Researcher: The target is a zinc-binding protein from Methanosarcina: MPESKSSSSDGTVLIFPCAGATNLGQLSTRLGIEMENRGLGTFKCTSGIGSQRSDFLIAAARCDKIIAIDGCDFNCSMKMLRRAGFEADRHIILTRELGMKLNRELNVPDTLLSESIEKLADKL

The starting nanobody, numbered sequentially along its chain, is: EVQLVESGGGLVQAGGSLRLSCVASGITISNRFMAWYRQPPGNERDWVATITAVVILYADSVKGRFTVSRDNAKNTLYLQMNSLEPEDTATYYCWDRKTKIWGQGTLVTVSS

Predicted starting complex, target first:
């Protein structure tokens, strides 16, 4: 050992939602939580990256895969990661992936969450 | 086609120093997300340090004693290890995050 990454890794996957103040920004947080509940990764507070908390930076440095979920093309989650020196392995932009427009409906319906996780399954 | 080749390991007394090199081919290391790991004998691989375009991060056990740097002209990543302790005995590996490729490793033995 070590192993080639084409074989296997420690499997640590970190999920960084934008948590923005729109319907899809809030959905990004709900998706992060649901992905953790399903064992698809660990939901992380993206503002911990933005505020440069050392434990979050170390976690990002050690993980196998980083998933960034942004509600829209402004890319707040991805921008925070890049400013701290990280790239995401997967970048999900919810307006694009779901074909939805932004609005201020901050309470995400359970049905939208359920439909979104199924539509995004191959990308996660 | 992508290769990472570590060198510079060896036997050293506690308190001594070594500098490890990781020569890359097939990629350009400039601004690249790369890391050093180590595997103590009979144990799992441990993270040592990461370098990105912006930051360098260290495990608590090596902070203040180890320094990562790179020489872009030589396409080489370095790990300067000072104040070595017997607990630092391990095979040291460099790793490229984008390709997920590991080097073959270089053995460091720290005698008491």
């Amino acid at each position: 050992m070590p192993e080639s990454k084409s074989s296997s890794s420690d499997g640590t996957v970190l999920i960084f939602p934008c948590a923005g103040a729109t319907n899809l920004g809030q959905l990004s947080t709900r998706l992060g939580i649901e992905m953790e509940n399903r064992g698809l990764g660990t939901f992380k507070c993206t503002s911990g990256i933005g505020s440069q908390r050392s434990d979050f930076l170390i976690a990002a440095a050690r993980c196998d895969k980083i998933i960034a979920i942004d509600g829209c093309d402004f890319n707040c989650s991805m921008k925070m990661l890049r400013r701290a020196g990280f790239e995401a392995d997967r970048h999900i932009i919810l307006t694009r992936e779901l074909g939805m427009k932004l609005n201020r409906e901050l309470n995400v319906p359970d049905t939208l969450l359920s439909e979104s996780i199924e539509k995004l399954a191959d990308k996660l | 086609e992508v290769q990472l080749v570590e060198s510079g390991g060896g036997l050293v007394q506690a308190g001594g120093s070594l500098r490890l090199s990781c020569v890359a081919s097939g990629i350009t290391i400039s601004n690249r997300f790369m890391a050093w790991y180590r595997q103590p004998p009979g144990n799992e691989r441990d993270w040592v340090a990461t370098i990105t375009a912006v930051v360098i991060l260290y495990a608590d056990s090596v902070k203040g004693r180890f320094t990562v740097s790179r020489d872009n002209a030589k396409n080489t990543l370095y790990l300067q290890m000072n104040s070595l302790e017997p607990e630092d005995t391990a095979t040291y590996y460099c790793w490229d995050r984008k390709t997920k490729i590991w080097g073959q490793g270089t053995l460091v033995t720290v005698s008491s």

Modeller: Every structure and outcome here is a prediction, with no experiment behind it.

Researcher: The first step changes the binder's CDR2: A53->S, V54->A and I56->L. What happens?

Modeller: It scores above the start and becomes the reference. Binder V54 lay against target G85, whereas the smaller alanine meets A84, and the hydrogen bond from binder T52 likewise moves from the backbone of G85 to that of A84. Binder S53 grazes G85, binder L57 gains target I58, and position 56 stays off the interface. The loop seems to settle differently, though no single change can take the credit.

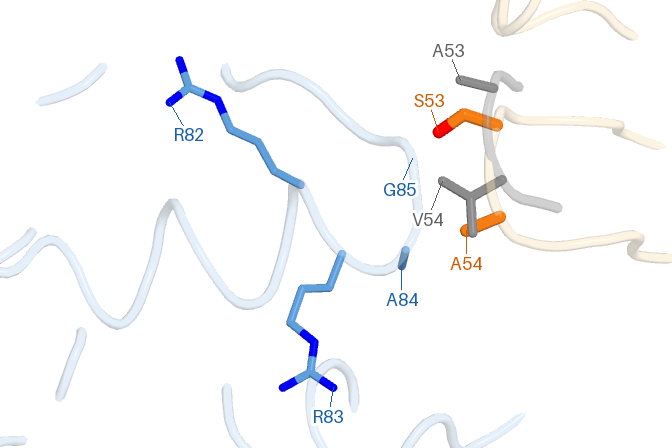
V54->A and A53->S near target R82 to G85, with old side chains gray, new ones orange and target residues blue. These views use one predicted model apiece and draw its polar contacts as dashes; only those that persist from model to model count as bonds in the text.

Researcher: What about L57->Y, also in CDR2?

Modeller: Binding is predicted to weaken sharply. The binder's leucine rests on the target's own L57 and I58, a hydrophobic helical patch. Tyrosine yields no reliable placement, perhaps because its rigid ring suits that surface poorly.

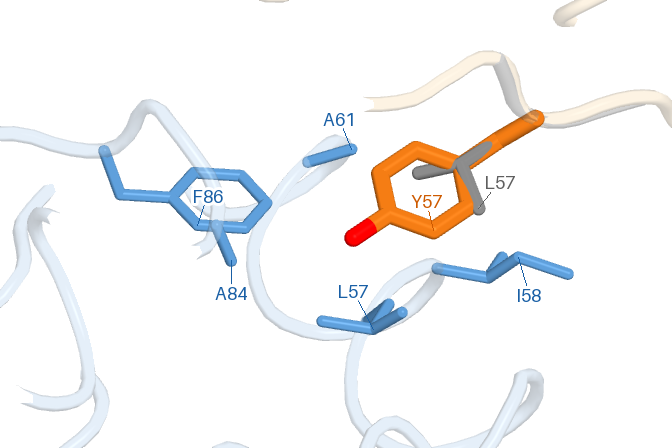
L57->Y laid onto the earlier pose, beside target L57, I58 and A61.

Researcher: And S53->L and A54->W, with W95->L at the base of CDR3?

Modeller: That scores far below the reference. Small residues beside target G85 and A84 become bulky, while the tryptophan touching target S8 shrinks. Crowding is plausible, but the complex is too uncertain to tell.

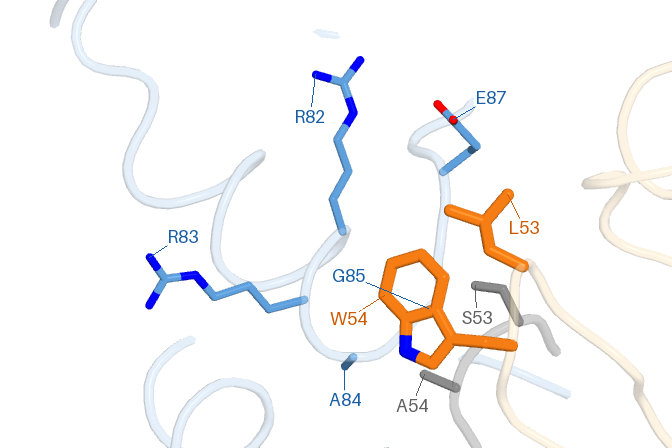
A54->W and S53->L near target R82 to G85.

Researcher: How do S53->R, A54->T and Y58->S fare in CDR2?

Modeller: They are predicted to diminish binding. Binder R53 brushes target R82, bringing like charges together; T54 trades the A84 contact for a faint one with G85; and S58 loses the tyrosine's light touch on target I58. Added contacts from binder T52 and R97 evidently do not compensate.

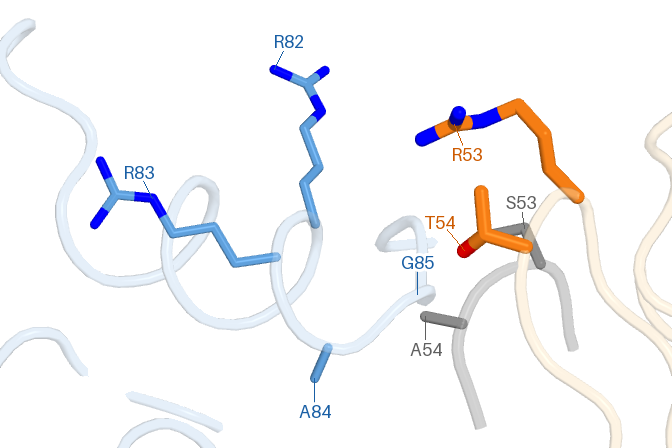
A54->T and S53->R near target R82 to G85.

Researcher: What does N31->G do in CDR1?

Modeller: Predicted binding is essentially unchanged, so the reference stays. Neither residue makes lasting contact with the target.

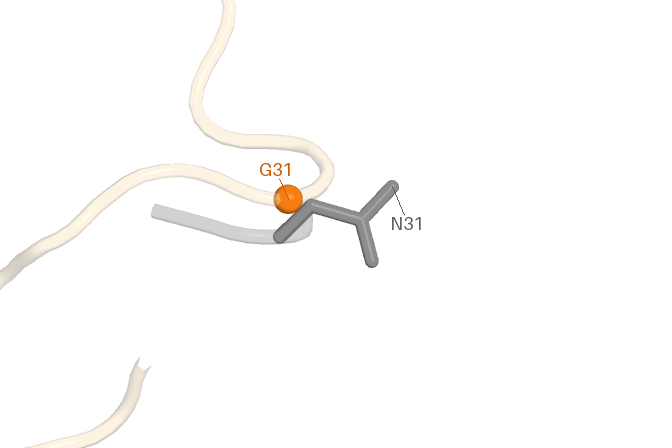
N31->G, with no target residue close enough to draw.

Researcher: And K100->A in CDR3?

Modeller: It is predicted to destabilize the complex severely, leaving no dependable pose. The lysine only skims target D64 in this reference, which hardly explains so large a loss. It formed a salt bridge there in the starting design, though, so its charge may matter.

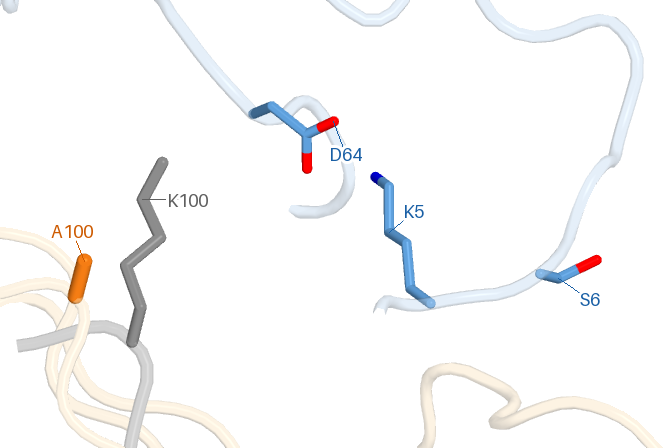
K100->A near target K5, S6 and D64.

Researcher: Suppose F33->Y in CDR1, V55->I in CDR2 and K100->Q come together.

Modeller: The variant scores far below the reference and cannot be placed with confidence. It adds a hydroxyl to the ring against target A61 and F86, enlarges a residue near target L57 and A84, and again removes the charge beside D64. That echoes K100->A, but the effects are entangled.

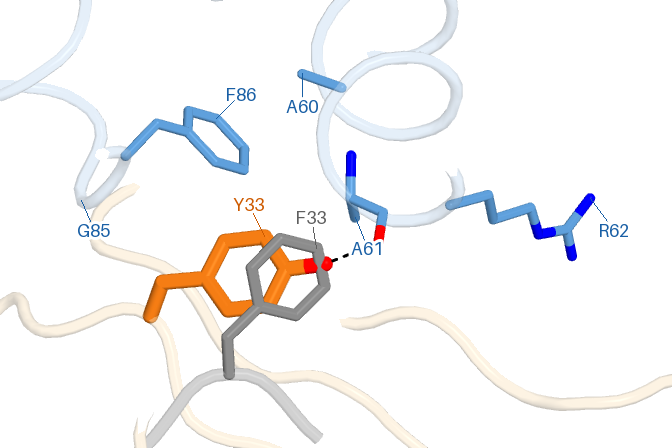
F33->Y near target A61 and F86.

Researcher: What about V55->A and Y58->S, with I101->P at the end of CDR3?

Modeller: This design is predicted to bind more weakly. Binder A55 still grazes target A84 but no longer target L57, S58 keeps a faint touch on I58, and position 101 remains out of contact. Binder T52 loses its hydrogen bond to A84 and binder L57 loses I58, suggesting that CDR2 has shifted.

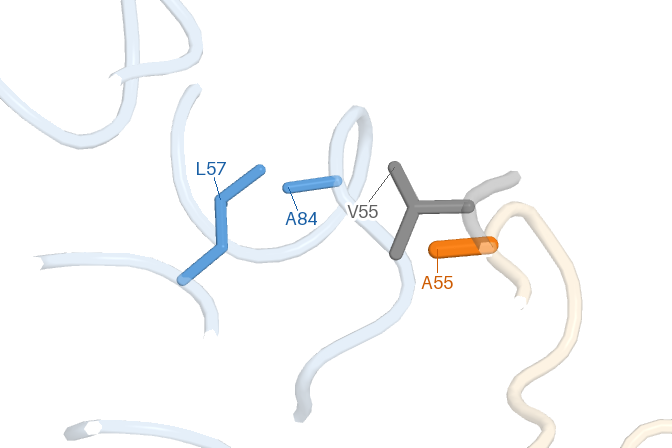
V55->A beside target L57 and A84.

Researcher: Next are T50->L and S53->Y in CDR2, and R97->M in CDR3.

Modeller: Predicted binding weakens greatly, and the pose is unresolved. Binder R97 hydrogen-bonds to the backbone of target C63 and D64 and forms a salt bridge with D89, none of which methionine's side chain can reproduce. That is a likely cost, although added bulk near target A61 and G85 could also contribute.

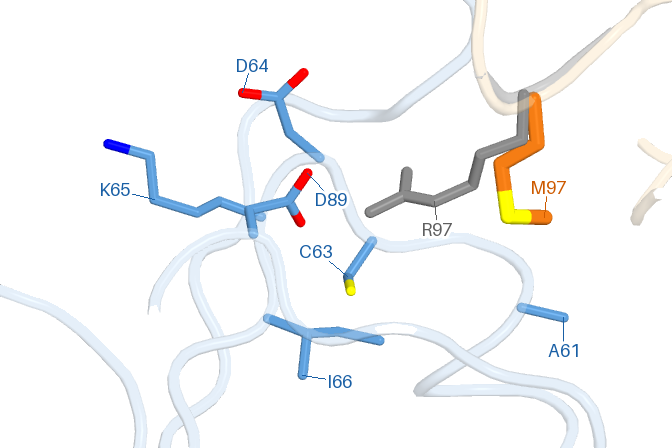
R97->M laid onto the earlier pose, near target C63, D64 and D89.

Researcher: How about F33->R, L57->R and, in CDR2, T52->I?

Modeller: Together they score far below the reference, with no trustworthy pose. The arginines put charge where binder F33 met target A61 and F86, and where binder L57 met target L57 and I58. Isoleucine also lacks the threonine's hydroxyl beside A84. Any of these could be responsible.

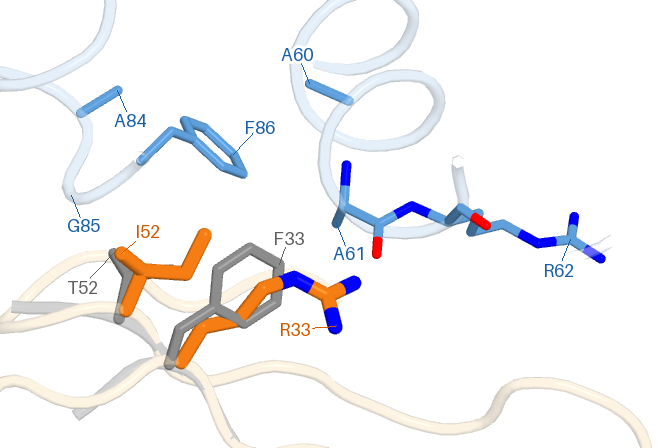
F33->R and T52->I laid onto the earlier pose, near target A61, A84 and F86.

Researcher: And F33->Y alone?

Modeller: It is predicted to weaken binding, though less than in the earlier combination. The tyrosine keeps the contact with target F86 and hydrogen-bonds to the backbone of A60 and A61. Those bonds may not repay the cost of burying a polar group.

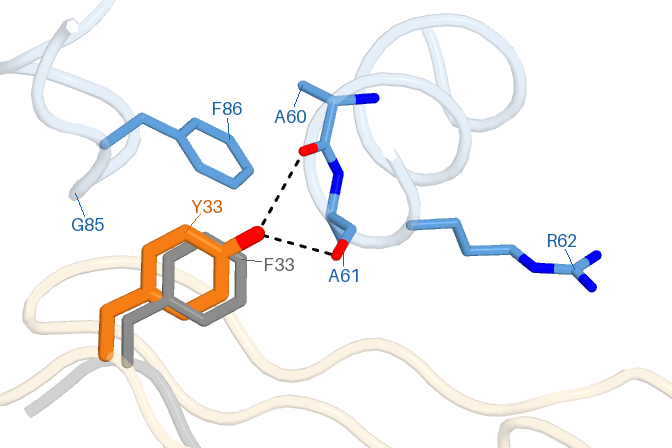
F33->Y beside target A60, A61 and F86.

Researcher: What if L57->M and W95->Y accompany F33->Y?

Modeller: Binding is predicted to diminish steeply, and the placement becomes uncertain. The drop exceeds that of F33->Y alone, implicating the flexible methionine at target L57 and I58, the smaller ring near target S8, or both.

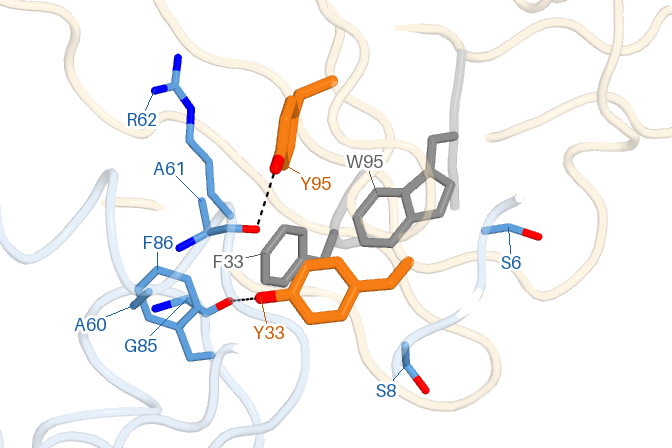
F33->Y and W95->Y near target A61, F86 and S8.

Researcher: What does S53->F do?

Modeller: It scores below the reference. Where serine only grazed target G85, the ring lies against R82, G85 and F86, but binder L57 loses target I58. Bulk here may pull the loop away from the helix.

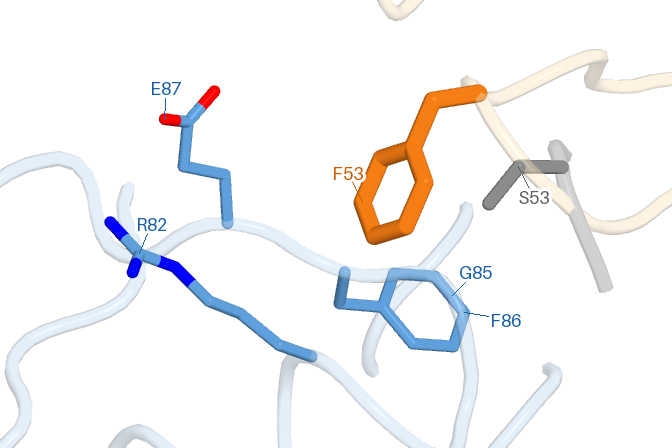
S53->F near target R82, G85 and F86.

Researcher: And F33->L?

Modeller: That is predicted to strengthen binding, and it becomes the new reference. Leucine retains target F86 and gives up A61. Lost contact does not itself explain a gain, but a smaller hydrophobic side chain may let its neighbours fit better: binder T52 now also reaches F86.

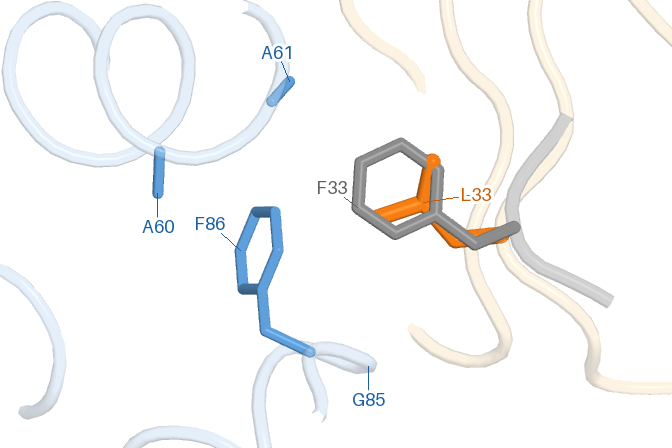
F33->L near target A61 and F86.

Researcher: How does V55->Y compare with that reference?

Modeller: It scores about level and is not carried forward. Tyrosine makes fuller contact with target L57 and A84 than valine does, so this position seems to have room for bulk without rewarding it.

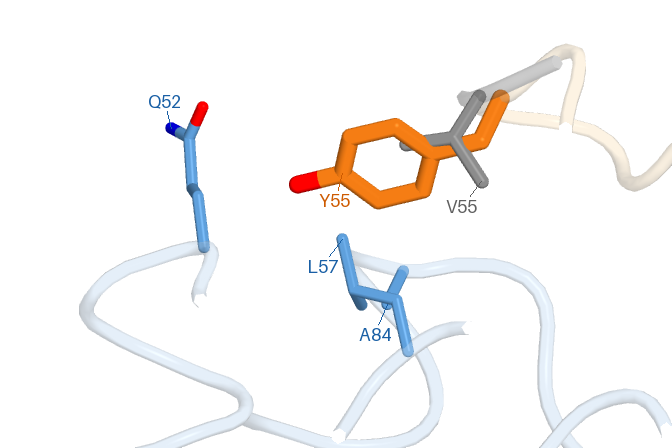
V55->Y near target Q52, L57 and A84.

Researcher: What about N31->G, L33->D and V55->E?

Modeller: They are predicted to destabilize the complex greatly, and no clear pose emerges. N31->G was neutral earlier, so suspicion falls on the acids, which face nonpolar surfaces: target F86 for position 33, and target L57 and A84 for position 55.

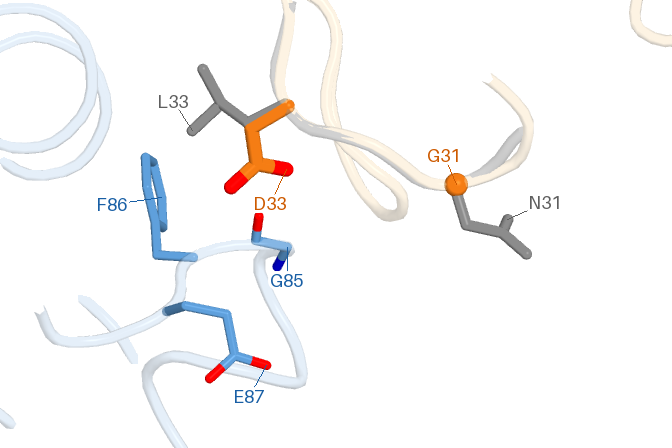
L33->D and N31->G laid onto the earlier pose, near target G85, F86 and E87.

Researcher: And T52->I by itself?

Modeller: The variant is predicted to bind much more weakly, without a convincing pose. Binder T52 hydrogen-bonds to the backbone of target A84 while nestling against G85 and F86. Isoleucine is larger and has no hydroxyl, so it probably spoils both bond and fit.

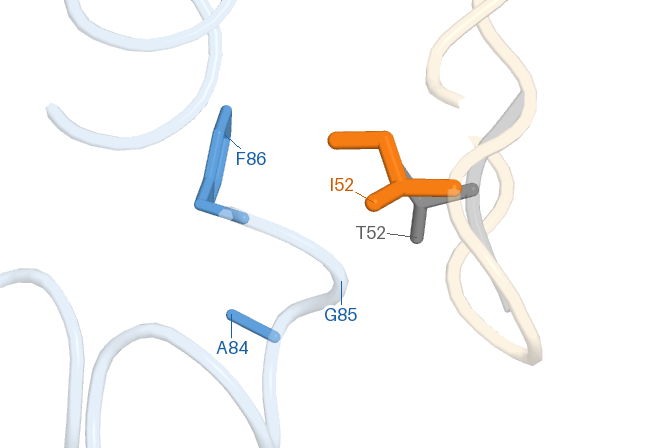
T52->I beside target A84, G85 and F86.

Researcher: What does L57->Y do with binder L33 in place?

Modeller: It again scores far below the reference. This time the tyrosine is placed, touching target L57, A61 and F86 and hydrogen-bonding to the backbone of A84, but leaving I58. Binder T52 and A54 both lose A84, despite new hydrogen bonds from binder Y37 and T50 to the target's helix. The ring appears to displace the loop's existing grip.

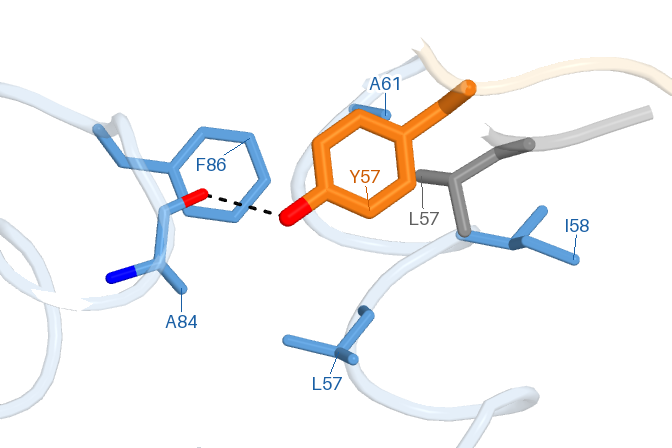
L57->Y among target L57, I58, A61, A84 and F86.

Researcher: Which design is best overall?

Modeller: The one carrying A53->S, V54->A, I56->L and F33->L. It scores far above the start, with a moderately confident predicted interface.

Its sequence is: EVQLVESGGGLVQAGGSLRLSCVASGITISNRLMAWYRQPPGNERDWVATITSAVLLYADSVKGRFTVSRDNAKNTLYLQMNSLEPEDTATYYCWDRKTKIWGQGTLVTVSS

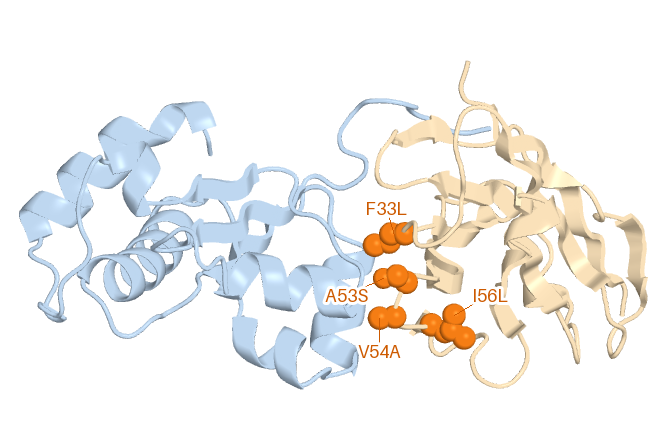
The final complex, with the target pale blue, the binder pale orange and changed side chains as orange spheres.

Researcher: What does this target want from a binder?

Modeller: The predictions favor a compact hydrophobic core: binder L33 against target F86, and binder L57 against target L57 and I58. Beside it, they favor threonine at 52, bonding to the backbone of A84, and small residues at 53 and 54, though 54 never changes alone.

They also favor positive charge in CDR3, where R97 and K100 reach the backbone around target D64 and pair with D89; only K100 is tested alone. Binder T50 meets target A61, while framework W47 covers I58 and R62, and R45, Y93 and W102 meet P2. Those framework positions remain untested.

Glycine at binder position 31 and tyrosine at 55 are tolerated. The predictions argue against tyrosine at 33 or 57, bulk at 52 or 53, losing K100 and, less directly, charges against the hydrophobic patch. Extra contacts do not appear to help when they disturb the hold of CDR2 on target A84 and I58.